Designing a minibinder against a Rhodococcus thioesterase domain

A phenylalanine lies on a beta strand of this target, a thioesterase domain-containing protein from Rhodococcus, offering an aromatic patch beside an arginine-flanked loop. An 82-residue minibinder was varied against this site. Every structure and every change in binding described here came from a computer model assessing predicted interfaces, with nothing measured.

Target sequence: MSTDGRTVVDSKRGELPLESDAPYGCEDDEAWREWANNLTASKELGLVCRHIDSGTACFALPDSKMAVNPNGASHGGLVAAAIDQAMGIVSVTVMPDLMVCVTSTLNLQYHLPSYFPLSIEARVARSGRALIFVDVEVKDCEQNICVRGQGTMVPRRVVTT

Starting binder: SREAIRNARDSLSLADGWDDYIDDIIEYGKELGFEVSEKDAKAVLKQLKDNLQAIAKAEGMDPEDAGVTIDEIAYFIKQRNQ

Predicted starting complex, target first:
Amino acid sequence: MSTDGRTVVDSKRGELPLESDAPYGCEDDEAWREWANNLTASKELGLVCRHIDSGTACFALPDSKMAVNPNGASHGGLVAAAIDQAMGIVSVTVMPDLMVCVTSTLNLQYHLPSYFPLSIEARVARSGRALIFVDVEVKDCEQNICVRGQGTMVPRRVVTT
Amino acid sequence: SREAIRNARDSLSLADGWDDYIDDIIEYGKELGFEVSEKDAKAVLKQLKDNLQAIAKAEGMDPEDAGVTIDEIAYFIKQRNQ
Repeated sequence: MSTDGRTVVDSKRGELPLESDAPYGCEDDEAWREWANNLTASKELGLVCRHIDSGTACFALPDSKMAVNPNGASHGGLVAAAIDQAMGIVSVTVMPDLMVCVTSTLNLQYHLPSYFPLSIEARVARSGRALIFVDVEVKDCEQNICVRGQGTMVPRRVVTT
Repeated sequence: SREAIRNARDSLSLADGWDDYIDDIIEYGKELGFEVSEKDAKAVLKQLKDNLQAIAKAEGMDPEDAGVTIDEIAYFIKQRNQ
């Protein structure tokens, strides 16, 4: 469906895929999960949203499309990208209509090797005027905490003409 | 204190200096359950402000209209201790 109310800017790097608007204000978990799972980055990462409410979301990362290290643990950069995607998704759940976010900081502590499948829990710790603070935990199938993350996200208005 | 909590809602413009608010930020940090030295607070403030100014410029946000509350700054410092 078209991006009604949006102007597509002719990019010098080619046409960008149009993403569906988030279901702002909707209380239906399924609508939010469908939105989150249809994002281009989510599909490319293999990140699957399992539950999502205002300010909380849980994801599965069942395997990696990126190489693992020789001992079979996930690449730390892949996990970081999945964490950043999860933080962005959960941040939108507490934003007004037509707002998205950019990442200001991403701080990660790698406690243990991350063996797939992994789960990612993202939670908005504080939703401020200018900053949204997000905490994440990444766990393996034995419930060991492999990575903890703290991010700050900056809301911005979707560009329109 | 009540004054520290009330002051935590004050918005600091990205166009202005933040050094005058360091005492307020430290005092509000005690309300959040942490202590930070003036030196460490100054360093974190500079890092945060520089980063947000860069984002505002990149995203076309007017720094005079963009601001961060003392509450948000103090929480940013607290989050880095996790």

The phenylalanine is F133. In the starting model, the binder's fourth helix covered it with Y75 and F76, while D71 formed a salt bridge with target R126 and E72 hydrogen bonded to the backbone of R129, A130 and L131. The third helix placed I55 against target S104 and V154, and E59 against V102 and R156. All swaps below are in the binder, and any position above 82 belongs to the target. Each candidate was compared with the parent sequence, meaning the best design up to that point.

The first candidate, L14N with R80Q, came out ahead in the prediction. Neither loop position 14 nor position 80 in the fourth helix had a stable target contact, before or after. Elsewhere, binder M61 settled against V154 and R156, D65 paired with R157, and E72 stopped packing against L131. Shedding a positive charge may suit this arginine-rich site, but the contacts gave no direct explanation. Both swaps were kept.

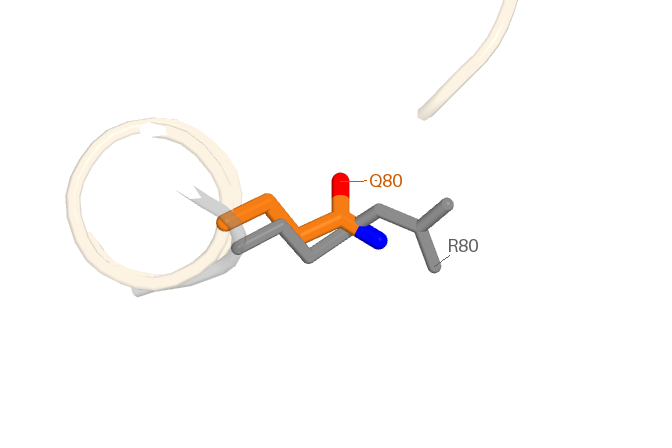
R80Q, with no target residue near enough to draw; close-ups show old side chains in gray, new ones in orange and target residues in blue. In every panel, a dashed line is a polar contact in that particular model; the text counts only contacts that most of the models share.

L52Y, E59Q and E64Q together were predicted to be very harmful, and the model could no longer place the binder reliably. L52 had rested on target L131, E59 had formed a salt bridge with R156, and loop residue E64 had a backbone hydrogen bond to R129. Two negative charges went as a bulkier ring arrived, so lost attraction and crowding were both plausible causes.

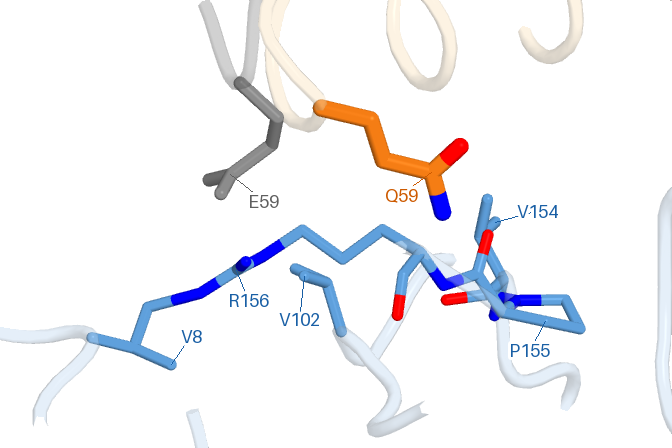
E59Q overlaid on the parent's pose, near target V102, V154, P155 and R156.

Next came Y28D with E72F, which fell far behind in the prediction and had no dependable docked position. Y28, in the second helix, had only grazed R126, whereas E72 had nestled against the G128 to A130 loop. A carboxylate can accept hydrogen bonds from a loop's backbone NH groups and a phenyl ring cannot, making E72F the likelier culprit.

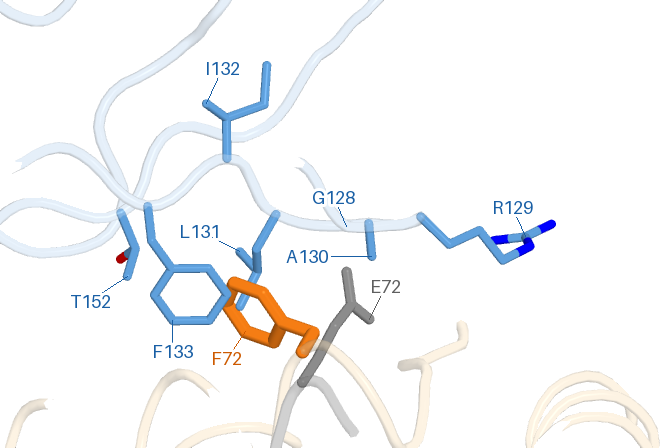
E72F overlaid on the parent's pose, by target G128, R129, A130, L131 and F133.

Combining M61L, D71N and F76L was predicted to do serious harm, leaving the binding mode uncertain. M61 had lain against V154 and R156, D71 had paired with R126, and F76 had covered T105, F133 and T152. Asparagine cannot form a salt bridge and leucine offers less surface than phenylalanine, but the blame could not be divided.

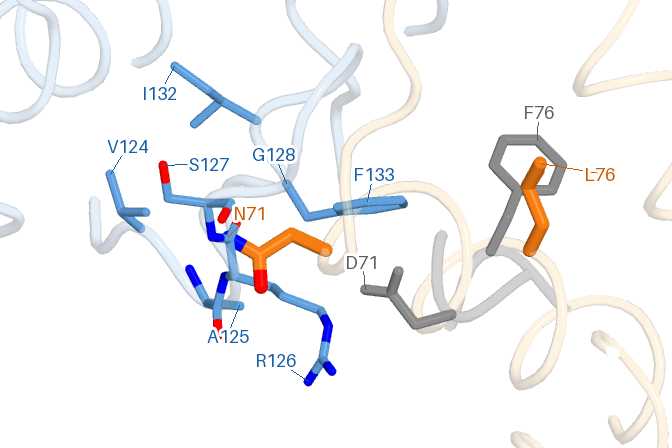
F76L and D71N overlaid on the parent's pose, near target A125, R126, G128 and F133.

D71N with E72D also came out far behind in the prediction, with no trustworthy pose. The first swap removed the charge facing R126. The second kept its charge but shortened the side chain by one carbon, possibly leaving it unable to reach the loop backbone.

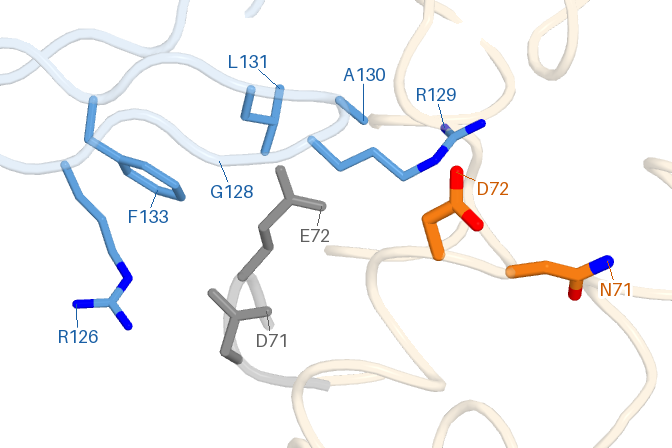
E72D and D71N overlaid on the parent's pose, near target R126, the G128 to A130 loop, L131 and F133.

For L52Y, E59A and F76L, the prediction was a large loss, and the complex was poorly defined. Alanine offered neither the charge E59 had presented to R156 nor its reach to V102. The residues on L131 and F133 changed size as well, so both contacting helices were disturbed at once.

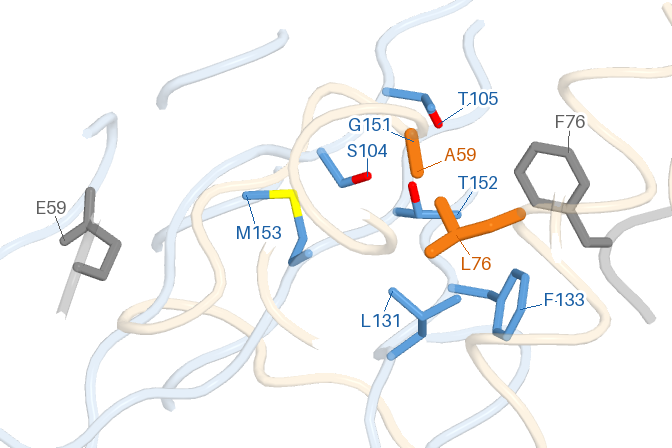
E59A and F76L overlaid on the parent's pose, with target S104, T105, L131, F133 and T152.

D65W and F76S were predicted to be strongly harmful as a pair, with no reliable placement. Tryptophan gave up the loop's salt bridge to R157. Serine, being small and polar, probably left bare the patch around F133 that the phenylalanine ring had covered.

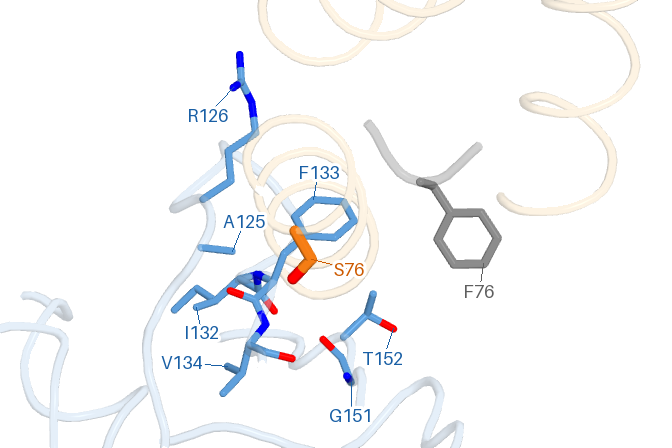
F76S overlaid on the parent's pose, near target R126, F133, G151 and T152.

The candidate carrying I55Y and F76Q landed far behind in the prediction, again without a settled pose. Tyrosine may have been too large for the spot I55 occupied on S104 and V154, and glutamine put a polar amide against F133. Every replacement of F76 so far had removed its ring, though always alongside other swaps.

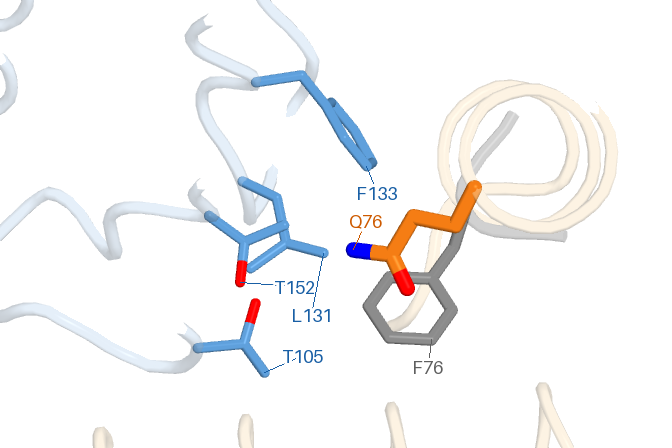
F76Q overlaid on the parent's pose, facing target T105, L131, F133 and T152.

A8K with A66F was predicted to be helpful. Position 8 had no lasting target contact in either form. Loop residue A66 had merely brushed A130, while F66 packed against V154 and made a backbone hydrogen bond to R129. Nearby, I55 reached V102, V68 met A130 and E72 regained L131, although the M61 contact with V154, the E64 bond to R129 and the D65 salt bridge disappeared. Better coverage of a nonpolar patch was a reasonable explanation, though A66F was not tested alone. This became the parent sequence.

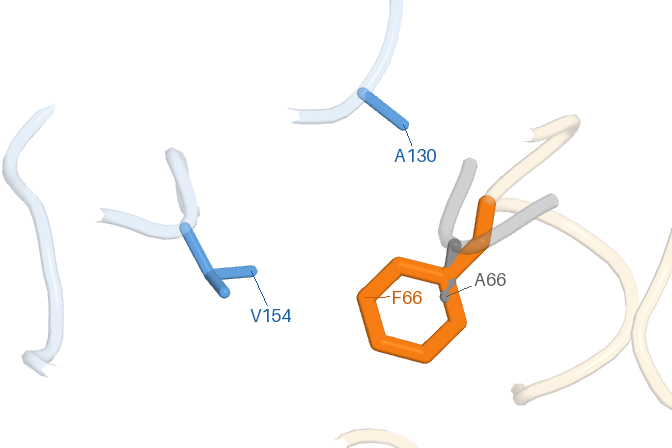
A66F beside target A130 and V154.

A15M and L32M, both in the second helix, were predicted to be harmless, with no real gain. Position 15 stayed out of contact, and methionine at 32 skimmed R126 just as leucine had. Binder R9 moved near the like-charged R126 and Q82 left Q150, to little net effect. The parent sequence stayed.

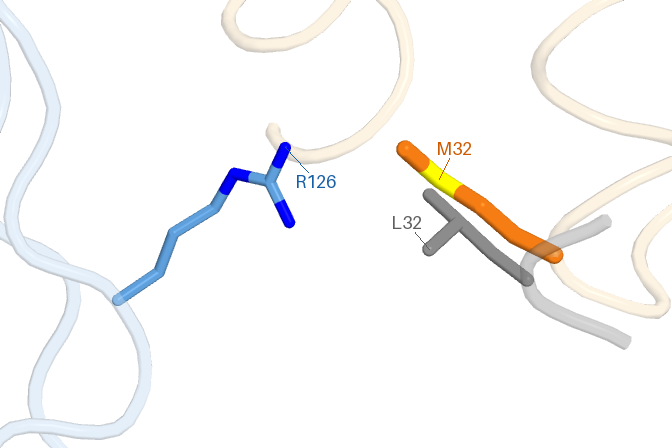
L32M near target R126.

With D65E, D71E and Y75W, the prediction came out about level. Position 65 still only grazed R129, E71 preserved the salt bridge to R126, and W75 lay against R126 and F133 as tyrosine had. F66 lost its backbone hydrogen bond to R129 without evident cost. Positions 71 and 75 apparently tolerated larger side chains that retained an acid and an aromatic ring. The swaps were not carried forward.

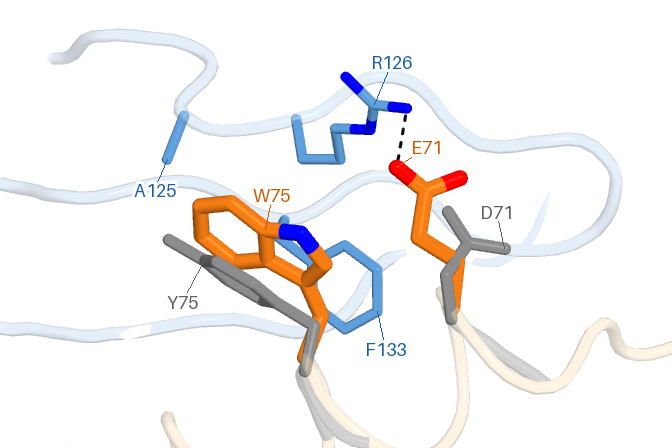
Y75W and D71E with target A125, R126 and F133.

E72Q with Q82N was predicted to be severely harmful, and the binder lost its defined position. Q82, at the chain's end, had touched Q150, but candidate ten had shed that contact harmlessly. Suspicion therefore fell on E72Q. Glutamine has glutamate's length, but its neutral amide is a poorer partner for a cluster of backbone NH groups.

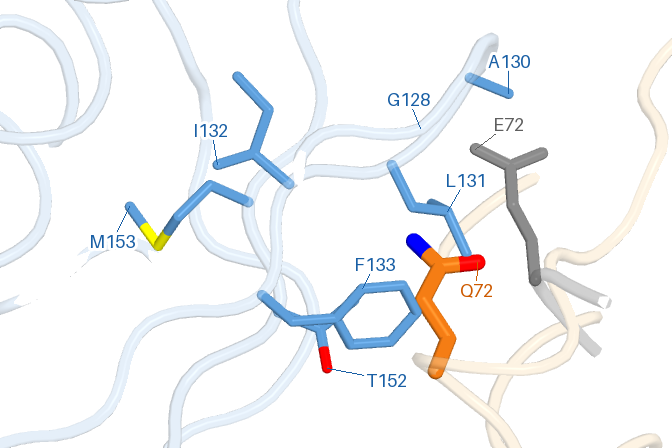
E72Q overlaid on the parent's pose, by target G128, A130, L131 and F133.

D10L and Y28Q came out ahead in the prediction. Neither position, in the first strand and second helix respectively, held a target contact before or after. F66 picked up A130 but lost its hydrogen bond to R129, E72 stopped packing against R129, and binder R6 approached the like-charged R126. These shifts did not explain the gain. Both swaps entered the parent sequence.

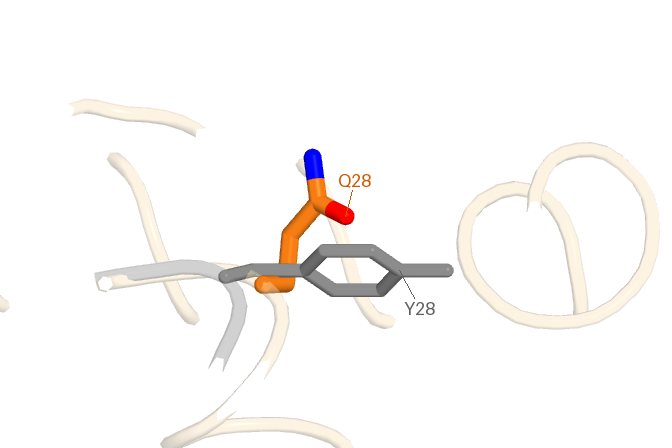
Y28Q, with no target residue close enough to draw.

Pairing I55M with E72D put the candidate far behind in the prediction, this time with a pose that could be inspected. M55 kept isoleucine's contacts with V102, S104 and V154. D72, however, lost the packing and backbone hydrogen bonds along G128 to L131 and formed a salt bridge with R126 instead. E59 gained a backbone bond to R156 and Q79 met F133, while R9 and N51 stopped packing on R129 and S104. The likely lesson was that aspartate was too short for the loop, and a new salt bridge did not compensate. The parent sequence was retained.

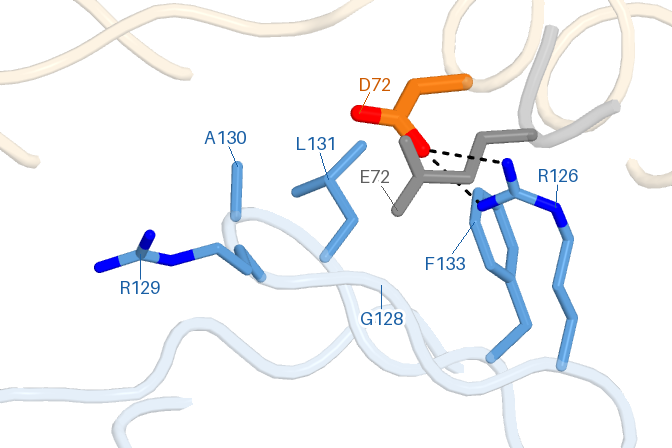
E72D with target R126, G128, R129, A130, L131 and F133.

A15S, D20Q and N81L were together predicted to be helpful. Positions 15 and 20 in the second helix and 81 in the fourth had no persistent target contacts with either set of side chains. Any effect through the binder's own fold was speculative, since the contacts offered no explanation. All three were carried forward.

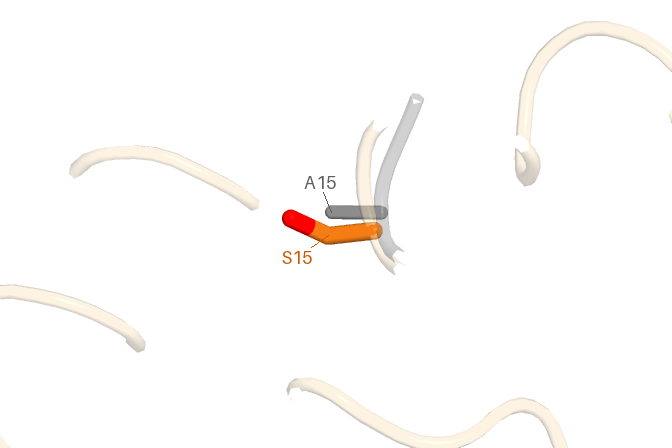
A15S, with no target residue within drawing range.

D71P with Q79E was predicted to be highly harmful. Proline gave up the salt bridge and scarcely reached R126, and it can also distort a helix. Q79 had packed on Q150 and hydrogen bonded to T152 and the G151 backbone. E79 kept the packing but lost those bonds and sat near the negatively charged target D135. Binder V68 also slipped off L131. Either swap could have accounted for the drop, and neither was kept.

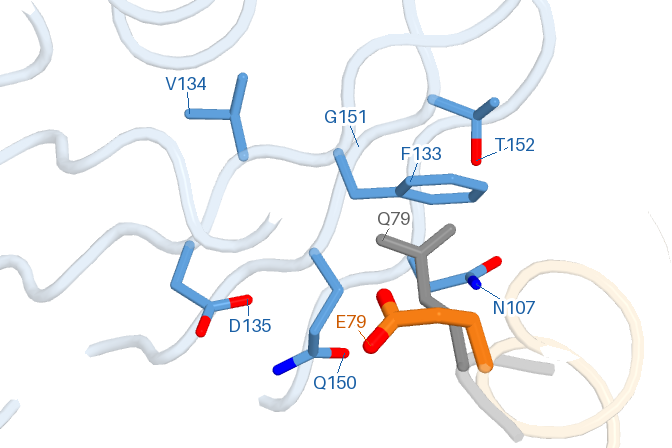
Q79E near target D135, Q150, G151 and T152.

The best design overall was thus candidate fifteen, carrying A8K, D10L, L14N, A15S, D20Q, Y28Q, A66F, R80Q and N81L. It came out far ahead of the start in predicted binding, with a confidently modelled interface in which Q80 now hydrogen bonded to target T105 and N107.

Final binder: SREAIRNKRLSLSNSDGWDQYIDDIIEQGKELGFEVSEKDAKAVLKQLKDNLQAIAKAEGMDPEDFGVTIDEIAYFIKQQLQ

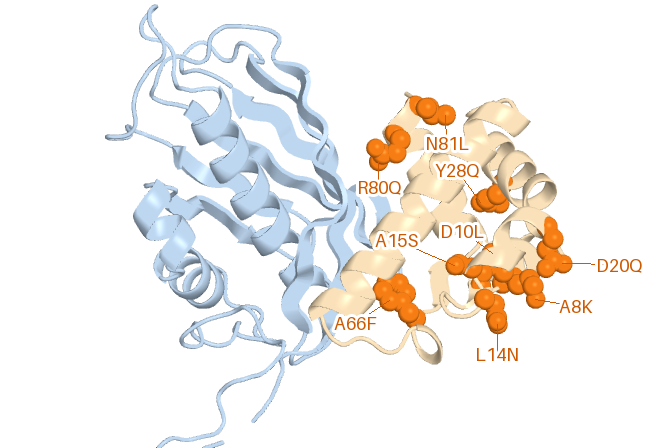
The final complex, with the target pale blue, the binder pale orange and side chains that differ from the start as orange spheres.

For this target, the predictions favored an interface centered on the binder's fourth helix. They favored glutamate at 72 for the backbone of R129 to L131, an acid at 71 for R126, tyrosine or tryptophan at 75 over R126 and F133, and phenylalanine at 76 on T105, F133 and T152. Glutamines at 79 and 80 supplied neutral hydrogen bonding along the target's strands. Around that core, the favored design had N51 on S104, nonpolar I55, F66 and V68 covering V102, A130, L131 and V154, and E59 and M61 against R156.

The predictions argued against shortening or neutralizing E72, removing the ring at 76, losing the acids at 59 and 71, putting tyrosine at 52 or 55, and placing a negative charge near target D135. Each warning rested on candidates with several swaps, with the evidence most consistent at positions 72 and 76.